Side-chain swaps in a minibinder for an actinomycete Zn-ribbon domain-containing OB-fold protein

Target sequence: MDPSPFSGGTMDLRDVPAPDLDDPLFQGYWAGTAKGKLILPRCSGCERMNWPPRAMCPHCRSLKFEWEEHRPSGTLFSWTVVGRATAPGYREVPYTVGIIALDDAPVRLMGTVVGVEPDDIAMDMPLSARFTKAGSSLEFTVVQWGPALSRPVSSI

Starting binder, 90 residues: GDLSIKIKDEDDYFKFEVSIDDDDEFKMGFRSDYYSKKDLLKILMGKIMFFLKKKKFKNLKDFDFDDDDEDEKEELIEMLLFLFYDLFQN

This is the structural model for those sequences.
Amino acid sequence: MDPSPFSGGTMDLRDVPAPDLDDPLFQGYWAGTAKGKLILPRCSGCERMNWPPRAMCPHCRSLKFEWEEHRPSGTLFSWTVVGRATAPGYREVPYTVGIIALDDAPVRLMGTVVGVEPDDIAMDMPLSARFTKAGSSLEFTVVQWGPALSRPVSSI
Amino acid sequence: GDLSIKIKDEDDYFKFEVSIDDDDEFKMGFRSDYYSKKDLLKILMGKIMFFLKKKKFKNLKDFDFDDDDEDEKEELIEMLLFLFYDLFQN
Repeated sequence: MDPSPFSGGTMDLRDVPAPDLDDPLFQGYWAGTAKGKLILPRCSGCERMNWPPRAMCPHCRSLKFEWEEHRPSGTLFSWTVVGRATAPGYREVPYTVGIIALDDAPVRLMGTVVGVEPDDIAMDMPLSARFTKAGSSLEFTVVQWGPALSRPVSSI
Repeated sequence: GDLSIKIKDEDDYFKFEVSIDDDDEFKMGFRSDYYSKKDLLKILMGKIMFFLKKKKFKNLKDFDFDDDDEDEKEELIEMLLFLFYDLFQN
């Protein structure tokens, strides 16, 4: 039973199809999420962040990228609340997909927004990443975004 | 049921909302300082009208989904979700 919107129990991720975890363009990213880290590619030629990963930098045509860790925090840039189930693995509605502008890099990421009611979603609200197990036959880790999790009062 | 599309203005963003028989099917929030509201609505409404034309409806207010149209409702929402992805690529 999920007694709170902050528990992540509003969405069952077991049915989310696994990505190609062996795709060399995404290897650093998926290795990162598996370790609870947000690891993104930076072009070695022009130093611009690239998301999604590309074989060639669209700005300077370099083929070289460095994987670097970023703080898993950002603000909500845009959002959609989906009220009808259409995608594999996203059967519980409503659910929110957000565009998150990272705090420490000029890149936007896409992911589900959890732990906040659809009517309470606000532009620029601060969000932090949560690294959540997904899949069933091939398990992987997705990034979800939500308000910072509250600590239990007794543990503070 | 009847397809309804609403635009709601807020202080620093606007919302695009799609409903069928008062059920909230899809909502999007857009920053007012990033997108031209006029241009964005032209794209959104154009895609919806194209979808509905493929289903042989003539205009927006003629659209009435019946109980057997669940696949069409899902297809509409899926199209809007993919459009959301396209609009916010880096």

The site centres on the target strand running from Leu76 to Val82. The binder's third strand pairs with it through backbone hydrogen bonds, while its second helix covers a largely hydrophobic surface including target Phe77, Val82, Val97, Ile99 and Met110. Charged target residues border the site: Arg84 at one end, Arg108 and Asp124 toward the other.

All structures and effects on binding here are computed predictions, presumably reasonable guesses but not measurements. Each design adds swaps to the template, meaning the best design so far, and is compared with it.

1. E25S/R31N/F84Q gives a large predicted loss. Binder Ser25 and Asn31 lack the original salt bridges to target Arg84 and Asp124. Binder Gln84 hydrogen-bonds to target Ser78 and Thr80, but puts a polar amide where a phenyl ring reached target Val97. Either lost charge pairing or poorer hydrophobic burial could be responsible. The starting binder remains the template.

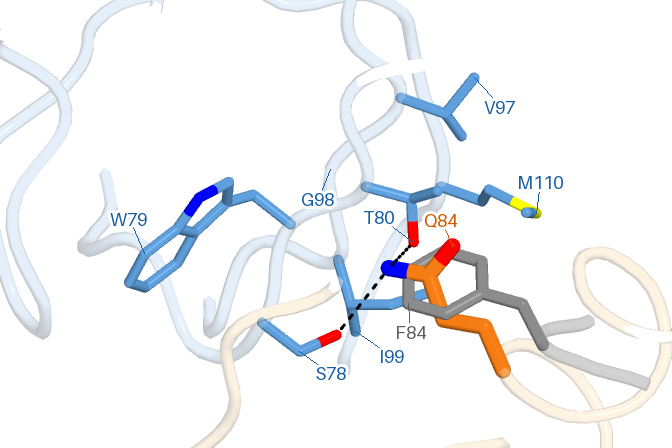
F84Q beside target Ser78, Trp79, Thr80, Val97 and Ile99, with the old side chain gray, the new one orange and the target blue. Each close-up shows one of several predicted models, with close polar atoms joined by dashes; the text counts only contacts that most of the models share.

2. Y34L/F84L/F88Y is expected to hurt badly. Binder Leu34 still touches target Phe77 but cannot make the tyrosine's hydrogen bond to target Arg108. Binder Leu84 loses target Ser78 and Val97, whereas Tyr88 preserves the old ring's packing. Hydrophobicity alone may not suffice at binder position 84, though that swap is not isolated.

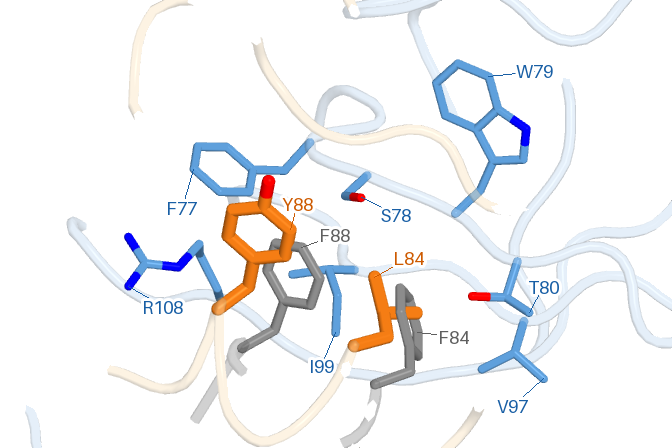
F84L/F88Y with target Phe77, Ser78, Trp79, Ile99 and Arg108.

3. F26S/G29N/E74D brings a predicted gain. Binder Asn29 keeps the glycine's strand pairing with target Trp79, and adds packing against that residue and a further hydrogen bond to its backbone. Binder Asp74 forms a salt bridge with target Arg84, which the glutamate only rested against. Binder Ser26 trades packing on target Thr80 and Val82 for a hydrogen bond to the target's Gly83 backbone. Any of these may contribute, and all three swaps enter the template.

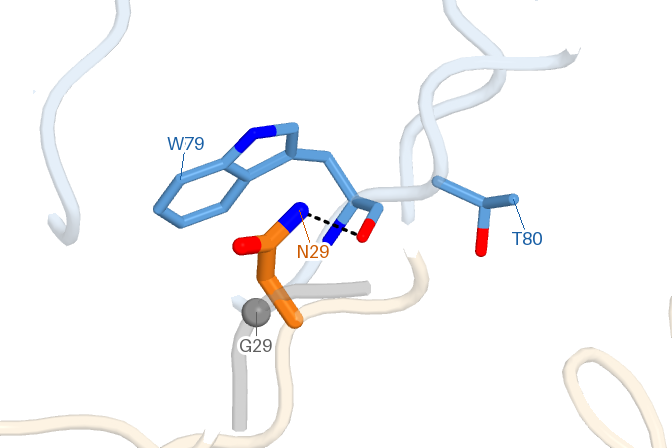
G29N next to target Trp79 and Thr80.

4. With E10K/S26I/N29H, predicted affinity is higher. Binder His29 retains the asparagine's interactions and adds another hydrogen bond to target Trp79. Binder Ile26 gives up the serine's hydrogen bond to lie against target Thr80, while binder position 10 has no lasting target contact before or after. A closer fit along the paired strands is a plausible cause. This design becomes the template.

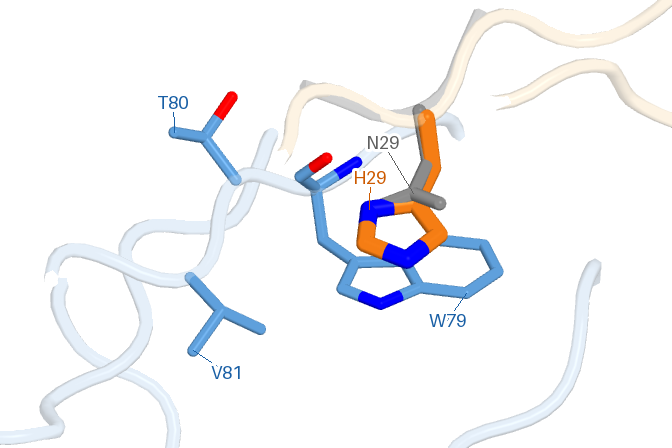
N29H alongside target Trp79, Thr80 and Val81.

5. The predicted effect of E25L/K27E/N90Q is negative. Strand pairing survives, but binder Leu25 cannot form a salt bridge with target Arg84. Binder Asn90 hydrogen-bonds to the backbone of target Trp51 and Arg108, whereas the longer glutamine only grazes target Pro106 and Arg108. The reach of this terminal amide may matter.

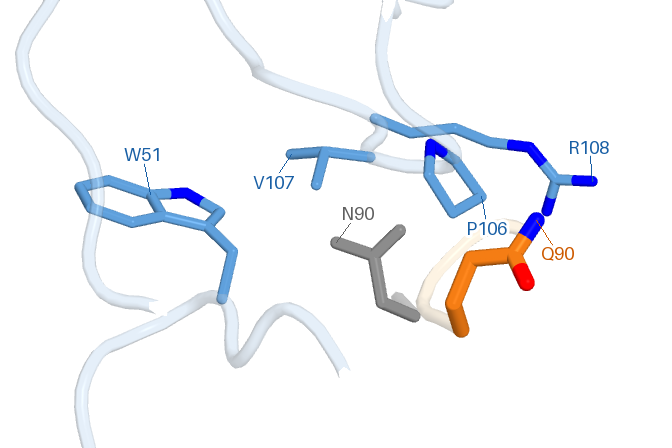
N90Q near target Trp51, Pro106, Val107 and Arg108.

6. K27D/D74E/Q89L is predicted to be damaging. Binder Asp27 keeps the backbone pairing with target Val81, but restoring binder Glu74 removes that position's salt bridge to target Arg84. Binder Leu89 gains contact with target Met110 and loses the backbone hydrogen bond to target Arg108. The new hydrophobic contact apparently does not repay the polar ones lost.

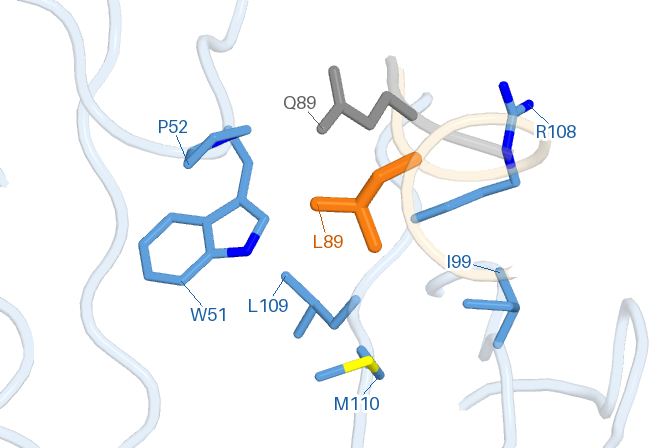
Q89L among target Trp51, Ile99, Arg108 and Met110.

7. K27G/R31S/N90L produces a large predicted loss. The binder cannot be placed reliably, so its new contacts are unknown. Chemically, serine cannot reproduce binder Arg31's salt bridge to target Asp124, leucine lacks binder Asn90's amide, and glycine may loosen the pairing strand.

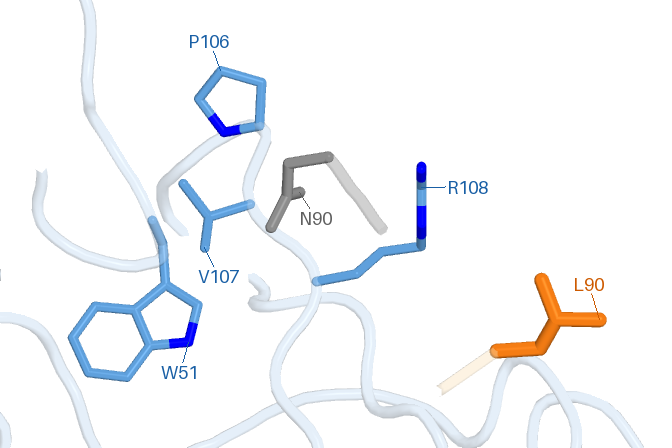
N90L laid onto the template's pose, near target Trp51, Val107 and Arg108.

8. For I26L/F84I/F88M, predicted affinity is much lower. Binder Ile84 makes no stable contact where phenylalanine covered target Ser78, Trp79, Thr80 and Ile99, and binder Met88 loses target Phe77. Binder Leu26 adds contact with target Val82, evidently without compensating. This surface seems to suit broad aromatic rings.

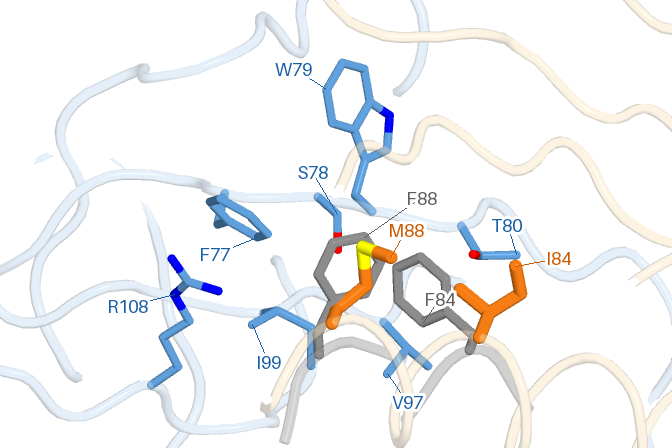
F84I/F88M facing target Phe77, Ser78, Trp79, Thr80 and Ile99.

9. Y13F/M28W/H29L is expected to hurt severely. Binder Phe13 no longer holds contact with target Trp79 and Met123. Binder Leu29 keeps the strand pairing but lacks the histidine's additional hydrogen bonds to target Trp79, while binder Trp28 touches target Thr80 as methionine did. A poorer fit around the target's tryptophan is a reasonable reading.

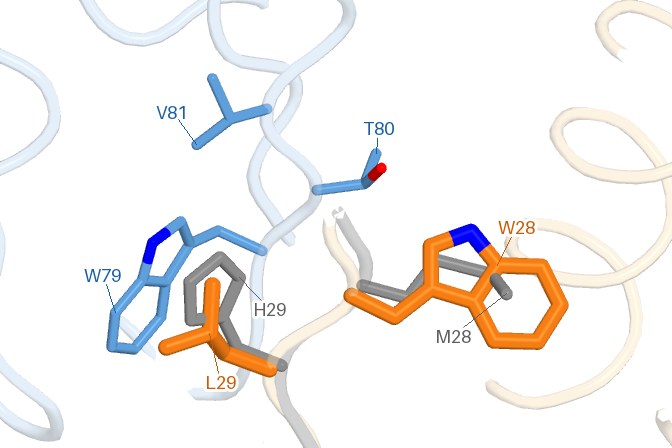
M28W/H29L with target Trp79, Thr80 and Val81.

10. D12E/I77A/F88V leads to a predicted loss. Binder Ala77 scarcely reaches target Arg84 and Thr86, against which isoleucine sat, and binder Val88 falls short of target Phe77. Binder Glu12 also brings its negative charge close to target Asp124. Thinner packing and repulsion could both contribute.

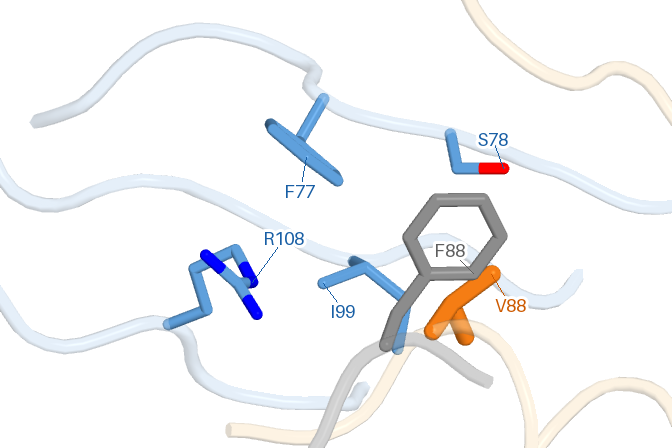
F88V beside target Phe77, Ser78, Ile99 and Arg108.

11. The predicted effect of E25K/R31H/Y85A is strongly negative. No trustworthy complex emerges, leaving only the template's contacts as a guide. There, binder Glu25 and Arg31 pair with target Arg84 and Asp124, and binder Tyr85 covers target Val97 and Met110. The swaps probably disturb both ends of the interface and its middle together.

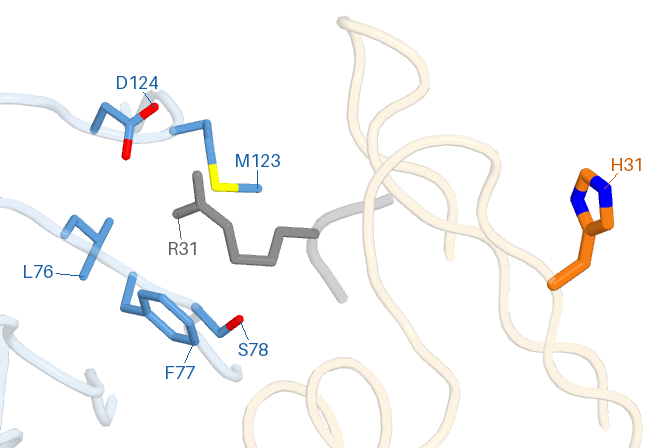
R31H overlaid on the template's pose, with target Phe77, Met123 and Asp124.

12. E25K/H29L/N90P is predicted to be very damaging. Binder Lys25 loses the salt bridge to target Arg84, although neighbouring binder Asp24 takes it up. Binder Leu29 again lacks the histidine's extra hydrogen bonds to target Trp79, and binder Pro90 merely brushes target Trp51 and Arg54. With the salt bridge replaced, the missing hydrogen bonds look the likelier cause.

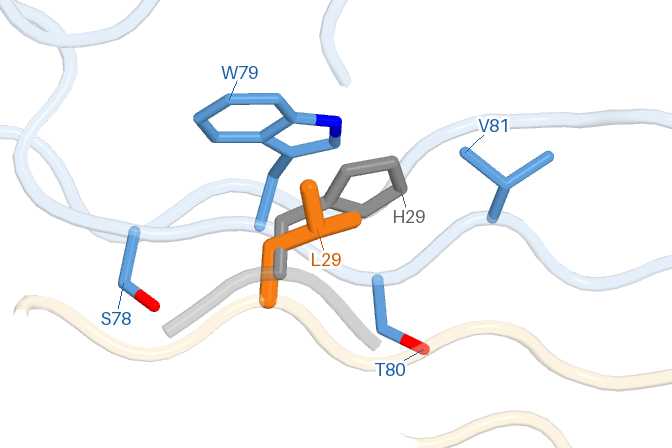
H29L against target Ser78, Trp79, Thr80 and Val81.

13. I26M/I77T/F88W lowers predicted affinity. Binder Trp88 keeps the phenylalanine's contacts and adds a hydrogen bond to target Ser78, binder Thr77 keeps the isoleucine's partners, and binder Met26 shifts from target Thr80 to Val82. These contacts do not readily explain the result. Binder Leu81 and Tyr85 do lose target Val82 and Val97, respectively, so the helix may sit less well.

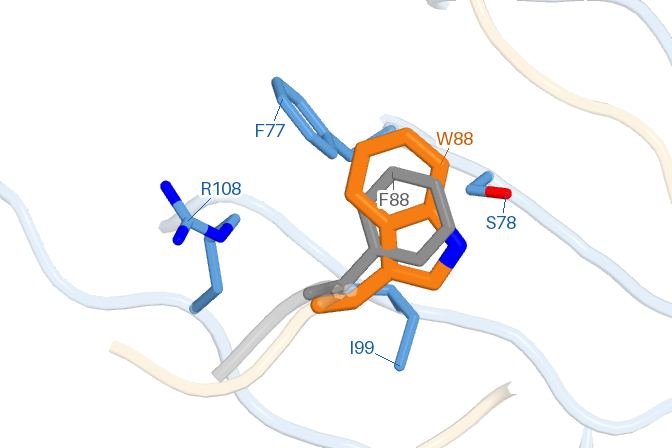
F88W with target Phe77, Ser78, Ile99 and Arg108.

14. Y13F/L81M/F88Y is predicted to be tolerated, with little net change. This time binder Phe13 stays on target Trp79 and Met123, and binder Tyr88 matches the phenylalanine's contacts. Binder Met81 extends to target Thr80 and Val97, while binder Tyr85 loses the latter. The loss in design 2 therefore more likely came from Y34L or F84L than from F88Y. The template is unchanged.

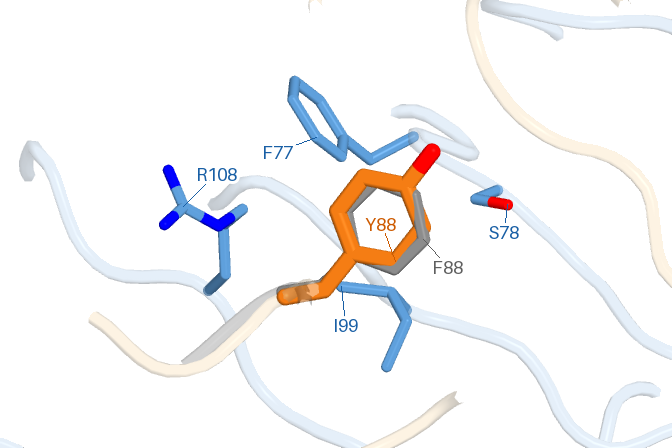
F88Y next to target Phe77, Ser78, Ile99 and Arg108.

15. R31F/K73Q/E78S carries a large predicted loss, and the binder's placement becomes uncertain. Replacing binder Lys73 should ease repulsion from target Arg84, while shortening binder Glu78 may cost contact with target Thr86. Phenylalanine offers bulk but cannot supply binder Arg31's salt bridge to target Asp124. Every replacement of that arginine has accompanied a large loss, which suggests that it matters.

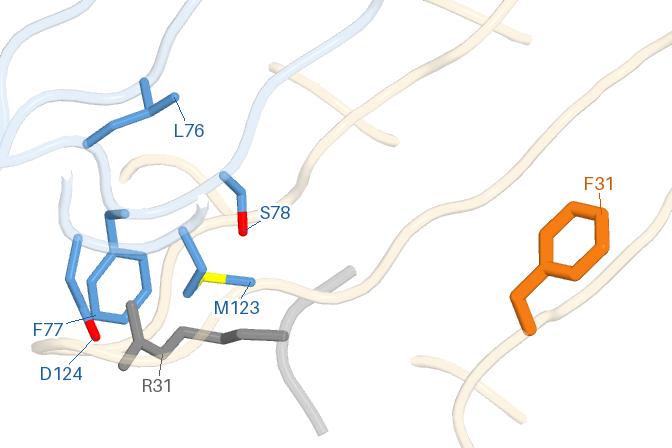
R31F placed on the template's pose, beside target Phe77, Met123 and Asp124.

16. E25R/K27E/E70R leaves predicted affinity about the same. Binder positions 25 and 70 lose their salt bridges to target Arg84, but all the swapped residues keep their backbone hydrogen bonds. Binder Asp24 steps in to pair with that arginine, which may explain why the charge reversals are tolerated. The swaps are not carried forward.

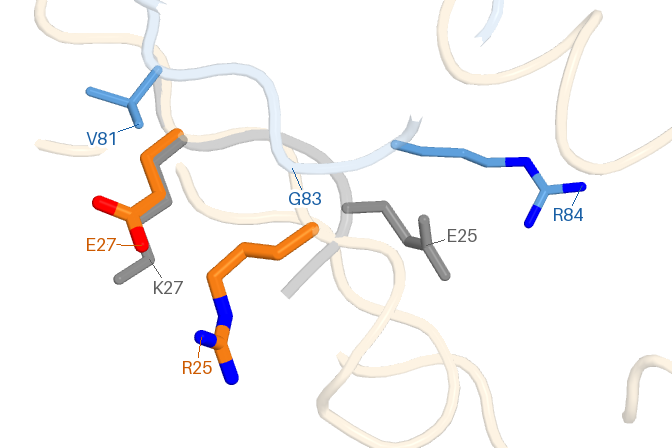
E25R/K27E near target Val81, Gly83 and Arg84.

17. Y13F/K73M/F84L is expected to hurt greatly. The modelled arrangement is too uncertain for new contacts to be read. Since Y13F is tolerated in design 14, suspicion falls on removing binder Phe84's ring from target Ser78, Trp79, Thr80 and Ile99. A contribution from replacing binder Lys73, which lies against target Arg84, cannot be excluded.

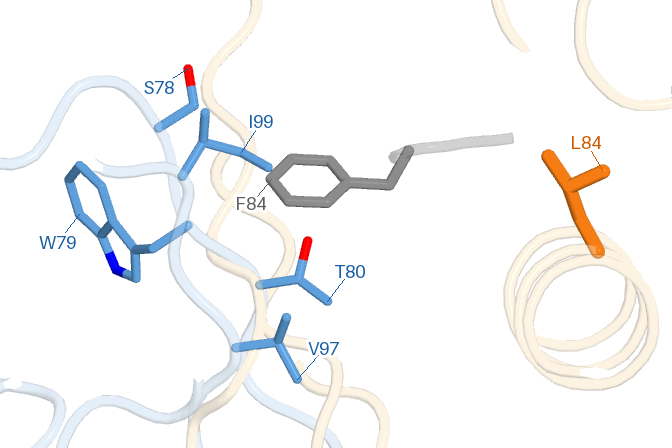
F84L superimposed on the template's pose, with target Ser78, Trp79, Thr80, Val97 and Ile99.

The best overall is design 4, a large predicted gain over the start. It carries E10K/F26I/G29H/E74D, and its interface is modelled with confidence.

Final binder: GDLSIKIKDKDDYFKFEVSIDDDDEIKMHFRSDYYSKKDLLKILMGKIMFFLKKKKFKNLKDFDFDDDDEDEKDELIEMLLFLFYDLFQN

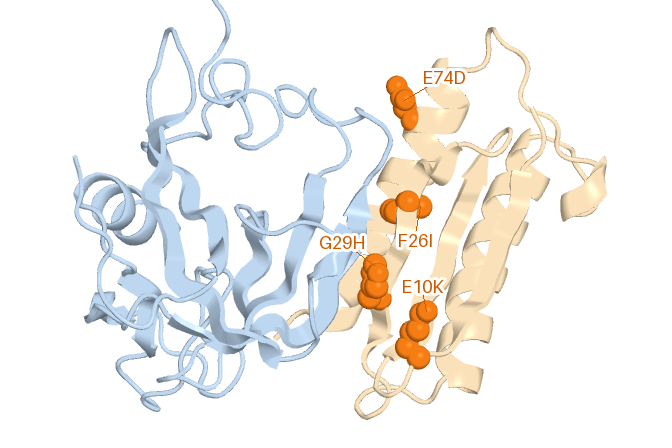
The whole final complex, with the target pale blue, the binder pale orange and the side chains of E10K/F26I/G29H/E74D as orange spheres.

For this target, the predictions favor a binder strand whose positions 25, 27 and 29 pair with the backbone of target Gly83, Val81 and Trp79. At binder position 29 they prefer a side chain that both packs and hydrogen-bonds, with histidine, accompanied by Ile26, faring best. On the binder's helix they favor Phe84 over the target strand and Ile99, phenylalanine or tyrosine at 88 against target Phe77, and isoleucine at 77 against target Arg84 and Thr86.

Around that core, the favored polar residues are binder Arg31 for target Asp124, binder Asp74 for target Arg84, and binder Asn90 for the backbone of target Trp51 and Arg108. Charge at binder positions 25, 27 and 70 looks more flexible, at least while nearby acidic residues can pair with target Arg84.

The predictions argue against non-aromatic residues at binder position 84, smaller side chains or tryptophan at 88, leucine at 29, and replacing Arg31 or Asn90. Because the swaps always come in groups, each preference is an inference from recurring patterns.